The surface this binder covers is mostly greasy: a patch of phenylalanine, leucine, methionine and alanine side chains spread over several helices and the loops between them, with a pair of acidic residues along one edge. It belongs to a phosphopantetheine-binding protein from Streptomyces, and the binder is a minibinder of 94 residues. The structures are computed, and every gain, loss or neutral result described here is a computational estimate too, not a measurement.

Target sequence: MRNGGSLSRAQFERVFHRLLTAALAAQDVPEDGTTLADAGLDSFRTLALMMDMEEEFNFLWPATTMANATRSLSVTRLREEVWDLLERGES
Starting binder sequence: SREEKEFYADFLEEALKDPELAAELIEVLEKSKRYREYGEKLKAFASAGSAEALVELFSEEDLARLVSFVLAMNPAYAEIYEEFREEFERRRRR

Here is the predicted structure of the unmutated complex.
């Protein structure tokens, strides 16, 4: 955990977007609503990104979510699913 | 359960016969700190080649996770997975 405890929404977004732009080799985050496939991620890189999210934020994707990590998943949906998992884990 | 573990192993044995899938899966696993050990075990499996080896190398949870990685990497295996699931459930009811 970056701050030794709780993670603010703003801190989460900065880390999330850093991981995403690194995976895309891009300067800026894609627009909301852009799918990972449209942003340029193939299945290999998408899986690698999801694994990086697990490691950085210290959670495990539900198996069904991981199995359905298709190129149709949007940046927005990915971001909110990670945040929702982190909120559930902070109780 | 042992039955679920064997089911996952049977599916993985079939999927990993695809050499491109196996190589790509091992590569992504080896790059991950969390999953590097899975990649090492799958390289050992590639030389041994059976569902029994997978049952010996991995826990049920680990096998289920590997299945999810296969499905994420190549959605075409979703139909194959469902065929294996249907056969598994049919045998259990008989």
């Amino acid at each position: 955990m970056r701050n030794g405890g709780s993670l603010s929404r703003a801190q989460f977004e900065r880390v999330f977007h850093r991981l995403l732009t690194a995976a895309l080799a891009a300067q800026d985050v894609p627009e909301d609503g852009t799918t990972l496939a449209d942003a340029g991620l193939d299945s290999f890189r998408t899986l690698a990104l999801m694994m990086d999210m697990e490691e950085e934020f210290n959670f495990l994707w539900p198996a069904t979510t991981m199995a359905n990590a298709t190129r149709s998943l949007s940046v927005t949906r990915l971001r909110e699913e990670v945040w929702d998992l982190l909120e559930r884990g902070e109780s | 359960s042992r039955e679920e573990k064997e089911f996952y192993a049977d599916f993985l044995e079939e999927a990993l016969k695809d050499p491109e899938l196996a190589a790509e899966l091992i590569e992504v696993l080896e790059k991950s700190k969390r999953y590097r050990e899975y990649g090492e075990k799958l390289k050992a499996f590639a030389s041994a080649g059976s569902a029994e080896a997978l049952v010996e190398l991995f826990s049920e949870e680990d096998l289920a996770r590997l299945v999810s990685f296969v499905l994420a990497m190549n959605p075409a295996y979703a139909e194959i997975y469902e065929e294996f699931r249907e056969e598994f459930e049919r045998r259990r009811r008989r």

In the starting model, two parts of the binder do most of the work. Helix 5 lies over the greasy patch, with the binder's Phe69 set among the target's Leu47, Met51 and Met66, and the binder's Ser68 against Ala63, Met66 and Ala67. Helix 2 and the loop after it cover the rest: the binder's Val28 meets the target's Phe44, Leu47, Ala48 and Met51, while the binder's Arg34 reaches the acidic edge at Glu54 and Glu55. Each trial below changes the template, meaning the best design so far, and is compared with it.

Q: Trial 1 makes the mutation Ala72 to Tyr, on the binder's helix 5. Does a large aromatic side chain help here?

A: No, it is predicted to be strongly damaging, and the template stays as it was. Ala72 only grazes the target, near Ser43, Leu47 and Met66. Tyr72 makes fuller contact with Leu47, Met50 and Thr70, and its backbone hydrogen-bonds to Ser43. But two binder neighbours lose ground: Ser68 leaves Ala63, and Leu71 leaves Ala67. Probably the ring is too bulky for this spot.

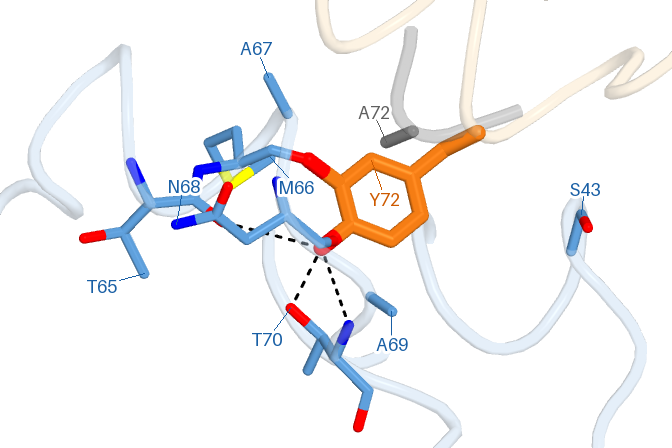
Ala72 to Tyr, with the old side chain in gray, the new one in orange and target residues including Ser43, Met66 and Thr70 in blue. In every panel, a dashed line is a polar contact in that particular model; some don't hold up in repeat predictions, and the text doesn't count them.

Q: Trial 2 makes the mutation Leu71 to Phe, also on helix 5. What does swapping one greasy side chain for another do?

A: It is predicted to be tolerated, with affinity about the same, so the template does not change. Both Leu71 and Phe71 rest on the target's Ala67. The binder's Met73 also picks up a contact with Phe44, with no visible benefit. A likely reason is that both side chains are hydrophobic and meet the same small alanine.

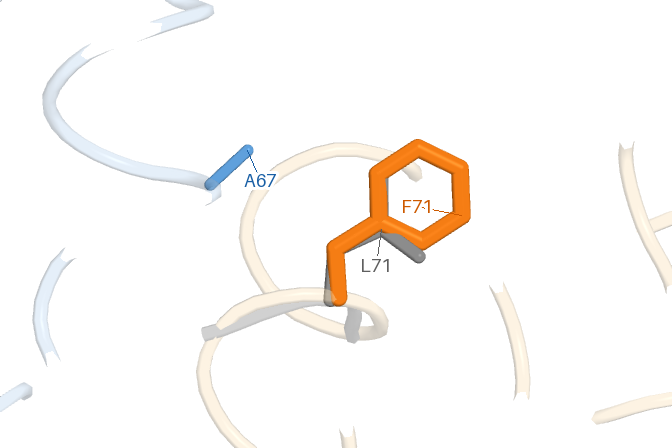
Leu71 to Phe, shown beside the target's Ala67.

Q: Trial 3 makes the mutation Ser68 to Met, on helix 5. Can this position use a longer, greasier side chain?

A: Predicted affinity is lower, and the template keeps Ser68. The serine sits against the target's Ala63, Met66 and Ala67; the methionine gives up all three and leans on Trp61 instead. Elsewhere, the binder's Phe69 loses Met66, and Arg34 loses hydrogen bonds to Asn58 and to the backbone of Glu54. New contacts from the binder's Ala72 and Met73 don't make up for this. The longer side chain is probably too big to sit where serine did.

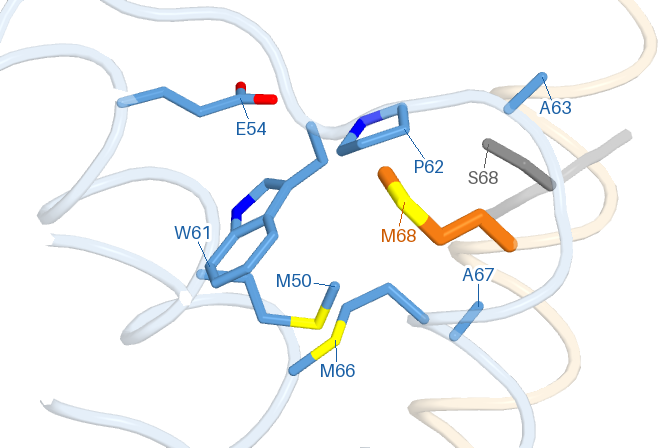
Ser68 to Met, with target residues including Trp61, Ala63, Met66 and Ala67.

Q: Trial 4 makes the mutation Arg34 to Tyr, in the loop after helix 2. Can an aromatic residue stand in for the arginine?

A: It is predicted to be damaging, so Arg34 stays in the template. Arg34 forms a salt bridge with the target's Glu54, and its side chain hydrogen-bonds to Asn58 and to the backbone of Glu54 and Phe59. Tyr34 still touches Glu54 and Leu60 and keeps the bond to Asn58, but the salt bridge is gone. The loss of positive charge beside an acidic residue is the likeliest cause.

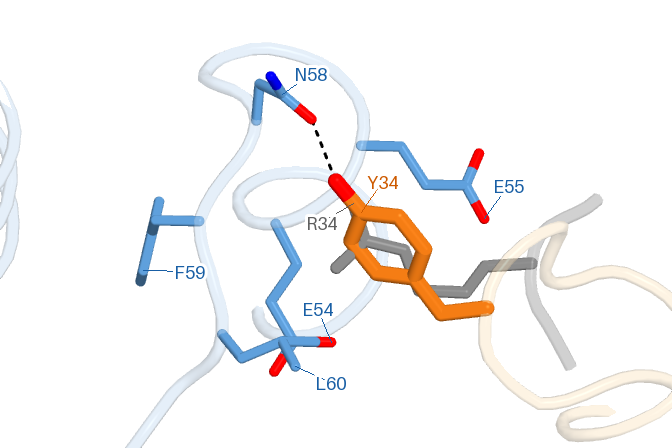
Arg34 to Tyr, with the target's Glu54, Glu55, Asn58, Phe59 and Leu60.

Q: Trial 5 makes two mutations together, Glu27 to Asn on helix 2 and Arg65 to Leu on helix 5. How does the pair fare?

A: The pair is predicted to be damaging, and neither mutation is carried forward. Position 27 loses its contact with the target's Phe44, and position 65 loses its contact with Leu60. The binder's Val28 also comes away from Ala48, and Arg34 drops a hydrogen bond to the backbone of Glu54. Since the two changes arrive together, this trial can't say which matters more.

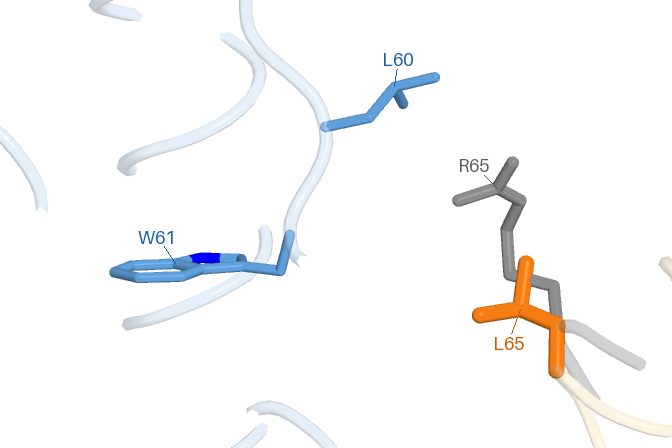
Arg65 to Leu, with the target's Leu60 and Trp61.

Q: Trial 6 makes the mutation Phe69 to Tyr, on helix 5. What does one added hydroxyl group do?

A: Predicted affinity is lower, so the template keeps Phe69. The phenylalanine touches the target's Leu47, Met51 and Met66; the tyrosine holds on to Leu47 and Met66 but loses Met51. The ring is still there, so the polar hydroxyl among greasy side chains is the probable problem.

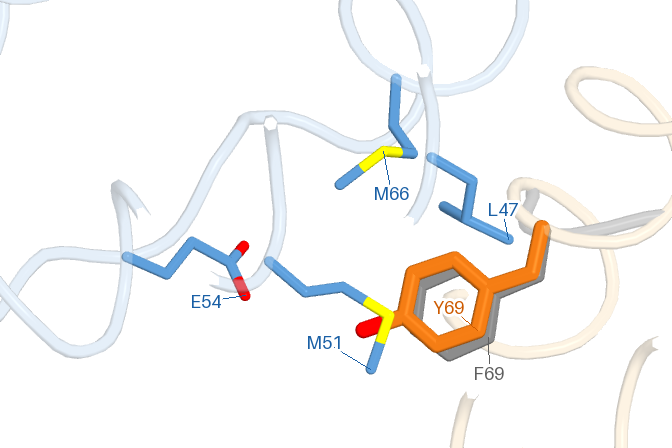
Phe69 to Tyr, with the target's Leu47, Met51, Glu54 and Met66.

Q: Trial 7 makes the mutation Ser68 to Leu, on helix 5. Does a more compact greasy side chain than methionine fit?

A: It is predicted to be severely damaging, and Ser68 stays. The model doesn't place this interface reliably, so there are no new contacts to interpret. What is at stake is the serine's fit against the target's Ala63, Met66 and Ala67. As with methionine, the extra bulk is a reasonable suspect.

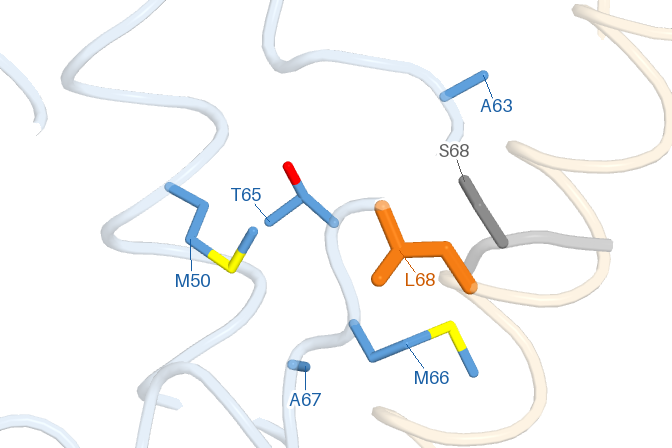
Ser68 to Leu, with target residues including Ala63, Met66 and Ala67.

Q: Trial 8 makes the mutation Lys31 to Glu, near the end of helix 2. Does reversing the charge matter?

A: Hardly: the mutation is predicted to be tolerated, and the template is left unchanged. Both the lysine and the glutamate only brush the target's Phe44. With so light a contact, and an uncharged partner, there is probably little for the charge to affect.

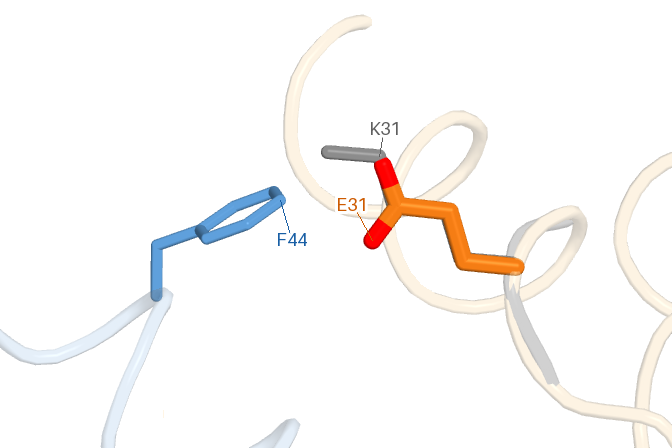
Lys31 to Glu, beside the target's Phe44.

Q: Trial 9 makes the mutation Arg65 to Ala, on helix 5. What happens when this long side chain is cut short?

A: A large drop in affinity is predicted, and the template keeps Arg65. The arginine lies against the target's Leu60, and the alanine makes no lasting contact. Its short side chain presumably can't span the gap. Losing one contact seems a small cause for so large an effect, though, and the contacts don't explain the rest.

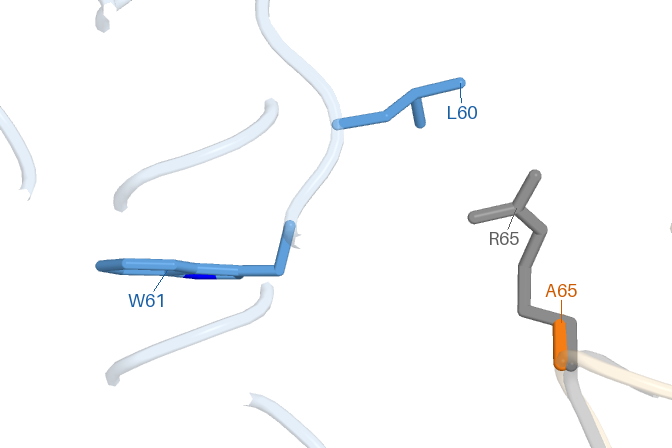
Arg65 to Ala, with the target's Leu60 and Trp61.

Q: Trial 10 makes two neighbouring mutations on helix 5, Ser68 to Ile and Phe69 to Asn. Can the pair be changed together?

A: The double change is predicted to be severely damaging, so both original residues remain. Again the model gives no dependable placement, and no new contacts can be read. The trial puts a bulkier, greasy residue where serine sat against Ala63, Met66 and Ala67, and a polar one where phenylalanine met Leu47, Met51 and Met66. Either could be at fault, and the trial can't separate them.

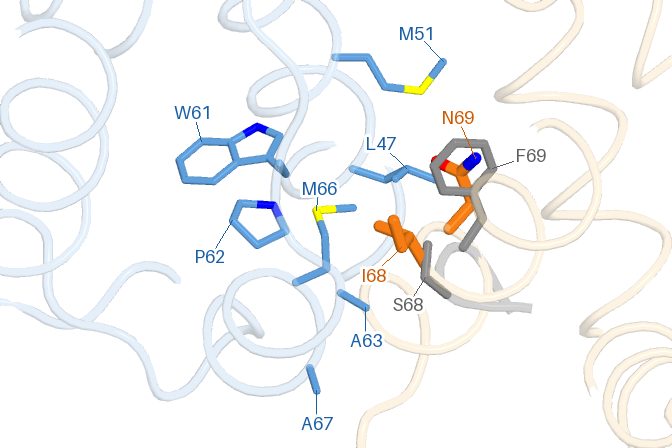
Ser68 to Ile and Phe69 to Asn, with target residues including Leu47, Met51, Ala63 and Met66.

Q: Trial 11 makes the mutation Glu24 to His, on helix 2. Does a ring help near the target's phenylalanine?

A: The result is neutral: the mutation is predicted to be tolerated, and Glu24 stays in the template. Glu24 only skims the target's Phe44, while His24 settles against it more fully. That extra contact brings no predicted gain, and the contacts don't show why.

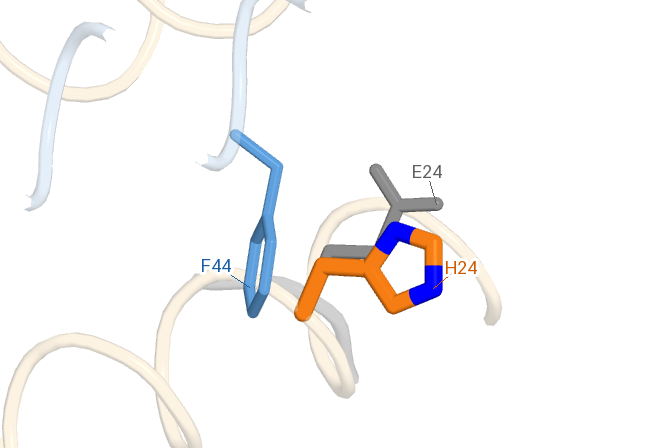
Glu24 to His, beside the target's Phe44.

Q: Trial 12 makes two mutations, Glu27 to Ala on helix 2 and Ser50 to Asn in a loop. Does the template need either original residue?

A: Apparently not, since the pair is predicted to be tolerated, though it isn't adopted. Ala27 still touches the target's Phe44, as Glu27 did, and position 50 has no lasting contact with the target before or after. The kept contact with Phe44 may be why little changes.

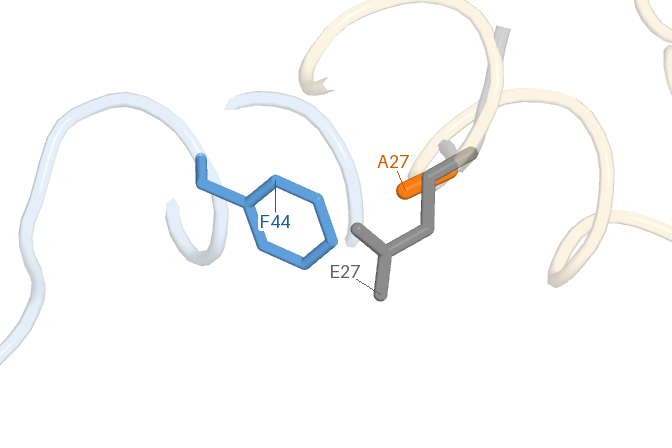
Glu27 to Ala, beside the target's Phe44.

Q: Trial 13 makes two mutations, Ala64 to Glu on helix 5 and Tyr77 to Leu on helix 6. What do they do together?

A: Together they are predicted to be advantageous, and both are carried forward in a new template. Ala64 has no lasting contact with the target, whereas Glu64 rests against Ala63. Position 77 doesn't touch the target with either residue. The new contact may contribute, but the two changes were never tested apart, so neither can take the credit.

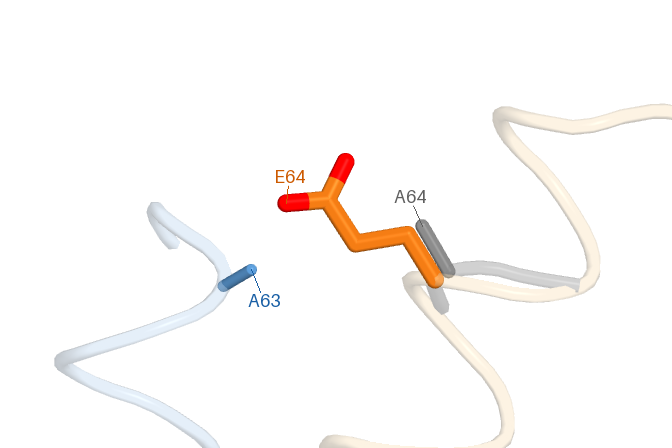
Ala64 to Glu, beside the target's Ala63.

Q: Trial 14 makes the mutation Phe69 to Gln, on helix 5 of the new template. Can a flexible polar side chain replace the ring?

A: It is predicted to be damaging, and the template keeps Phe69. Gln69 still reaches the target's Leu47 and Met66 but loses Met51, the same loss seen with tyrosine. A polar group in a greasy patch again looks like the likely cause.

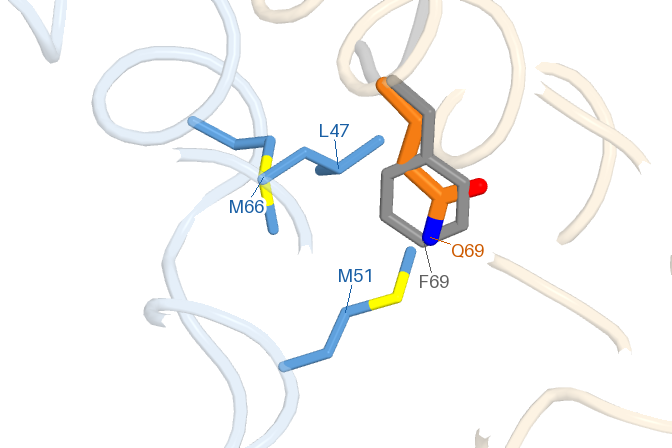
Phe69 to Gln, with the target's Leu47, Met51 and Met66.

Q: Trial 15 makes the mutation Arg34 to Ala, in the loop after helix 2. How much rests on this side chain?

A: Predicted affinity is lower, and Arg34 stays. Nearly everything the arginine does disappears: the salt bridge with the target's Glu54, the hydrogen bonds, and the contact with Leu60. Ala34 just grazes Glu55. Like tyrosine, alanine has no positive charge to offer the acidic edge, which probably explains the loss.

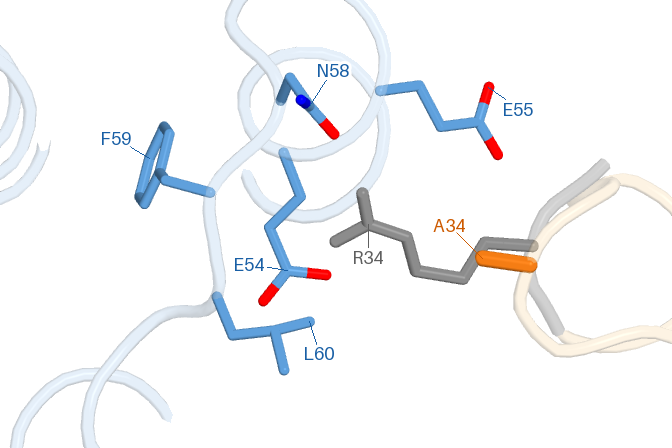
Arg34 to Ala, with the target's Glu54, Glu55, Asn58, Phe59 and Leu60.

Q: Trial 16 makes the mutation Met73 to Leu, on helix 5. Does the shape of a greasy side chain matter here?

A: It seems to, as the mutation is predicted to be advantageous and Leu73 joins the template. Met73 touches the target's Leu47, and its backbone hydrogen-bonds to Ser43. Leu73 gives up that bond but covers both Phe44 and Leu47. On Phe44, the binder's Lys31 gains a contact while Glu24 loses one. The wider greasy contact is a plausible reason for the gain.

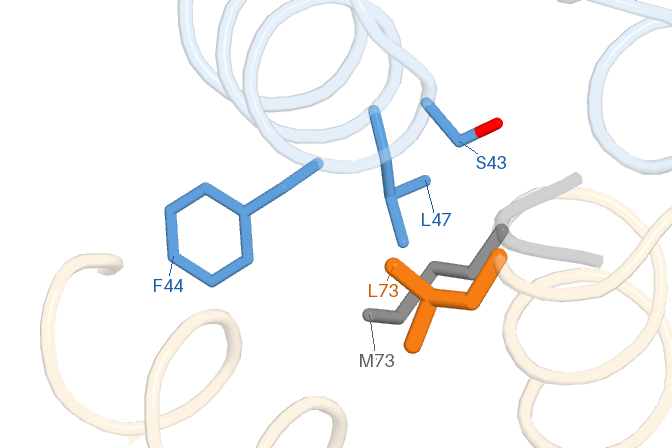
Met73 to Leu, with the target's Ser43, Phe44 and Leu47.

Q: Trial 17 makes the mutation Ala72 to Gln, on helix 5 of the template that now has Glu64, Leu77 and Leu73. Can this position use a longer polar side chain?

A: Yes, predicted affinity is higher, and Gln72 is carried forward. Ala72 offers only a backbone hydrogen bond to the target's Thr70. Gln72 lies against Leu47 and Met50, and its side chain hydrogen-bonds to Thr70 and to the backbone of Met66, Asn68 and Thr70. It probably succeeds by being long and polar without the bulk of tyrosine's ring.

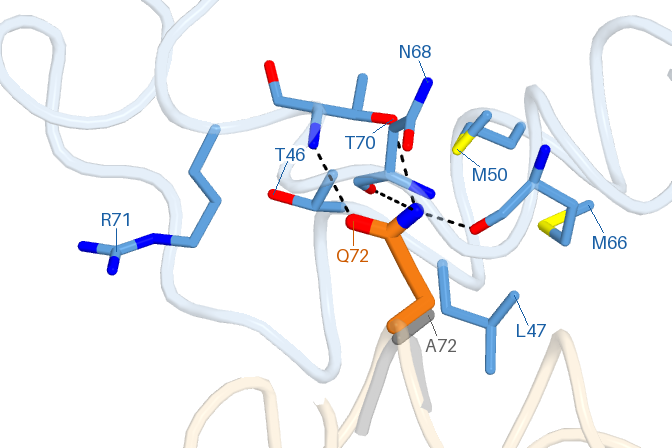
Ala72 to Gln, with target residues including Leu47, Met50, Met66, Asn68 and Thr70.

The overall best is therefore the design with Glu64, Leu77, Leu73 and Gln72. Its affinity is predicted to be much higher than the starting design's, and its modelled interface is confident. Whether it really binds is unknown.

Final binder sequence: SREEKEFYADFLEEALKDPELAAELIEVLEKSKRYREYGEKLKAFASAGSAEALVELFSEEDLERLVSFVLQLNPALAEIYEEFREEFERRRRR

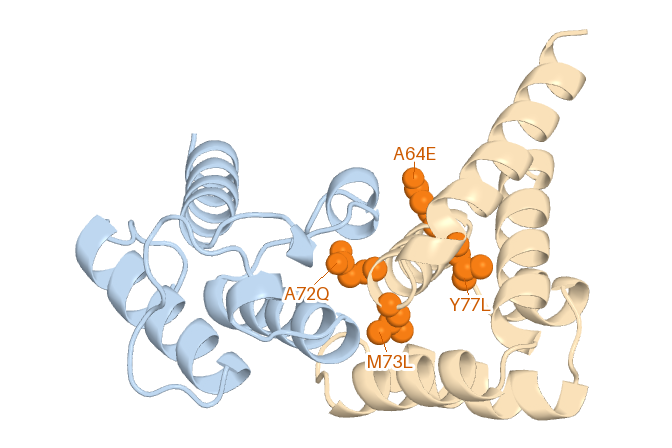
The whole final complex, with the target in pale blue, the binder in pale orange and the side chains that differ from the start as orange spheres.

What does this target want from a binder? The predictions favor a helix laid over the greasy patch, with each position suited to its own surroundings. Position 69 calls for phenylalanine among Leu47, Met51 and Met66, since tyrosine and glutamine both cost predicted affinity. Position 68 calls for something small like serine beside Ala63, Met66 and Ala67; methionine and leucine are both worse, so bulk is best avoided. At position 73, leucine is preferred to methionine against Phe44 and Leu47. Position 72 favors glutamine, which can hydrogen-bond around Met66, Asn68 and Thr70, over alanine, and tyrosine should be avoided.

Along the acidic edge, position 34 needs arginine to pair with Glu54, as neither tyrosine nor alanine replaces it. Position 65 also favors arginine, lying against Leu60: alanine is much worse, and leucine fared badly in a pair that leaves its own share unclear. Other positions are more forgiving. Position 71 accepts leucine or phenylalanine, and the single changes tried at 24 and 31, around Phe44, make little difference. Position 27 seems to accept alanine, though that was tested only alongside another change. Glu64 and Leu77 are worth keeping as a pair until they are tested separately.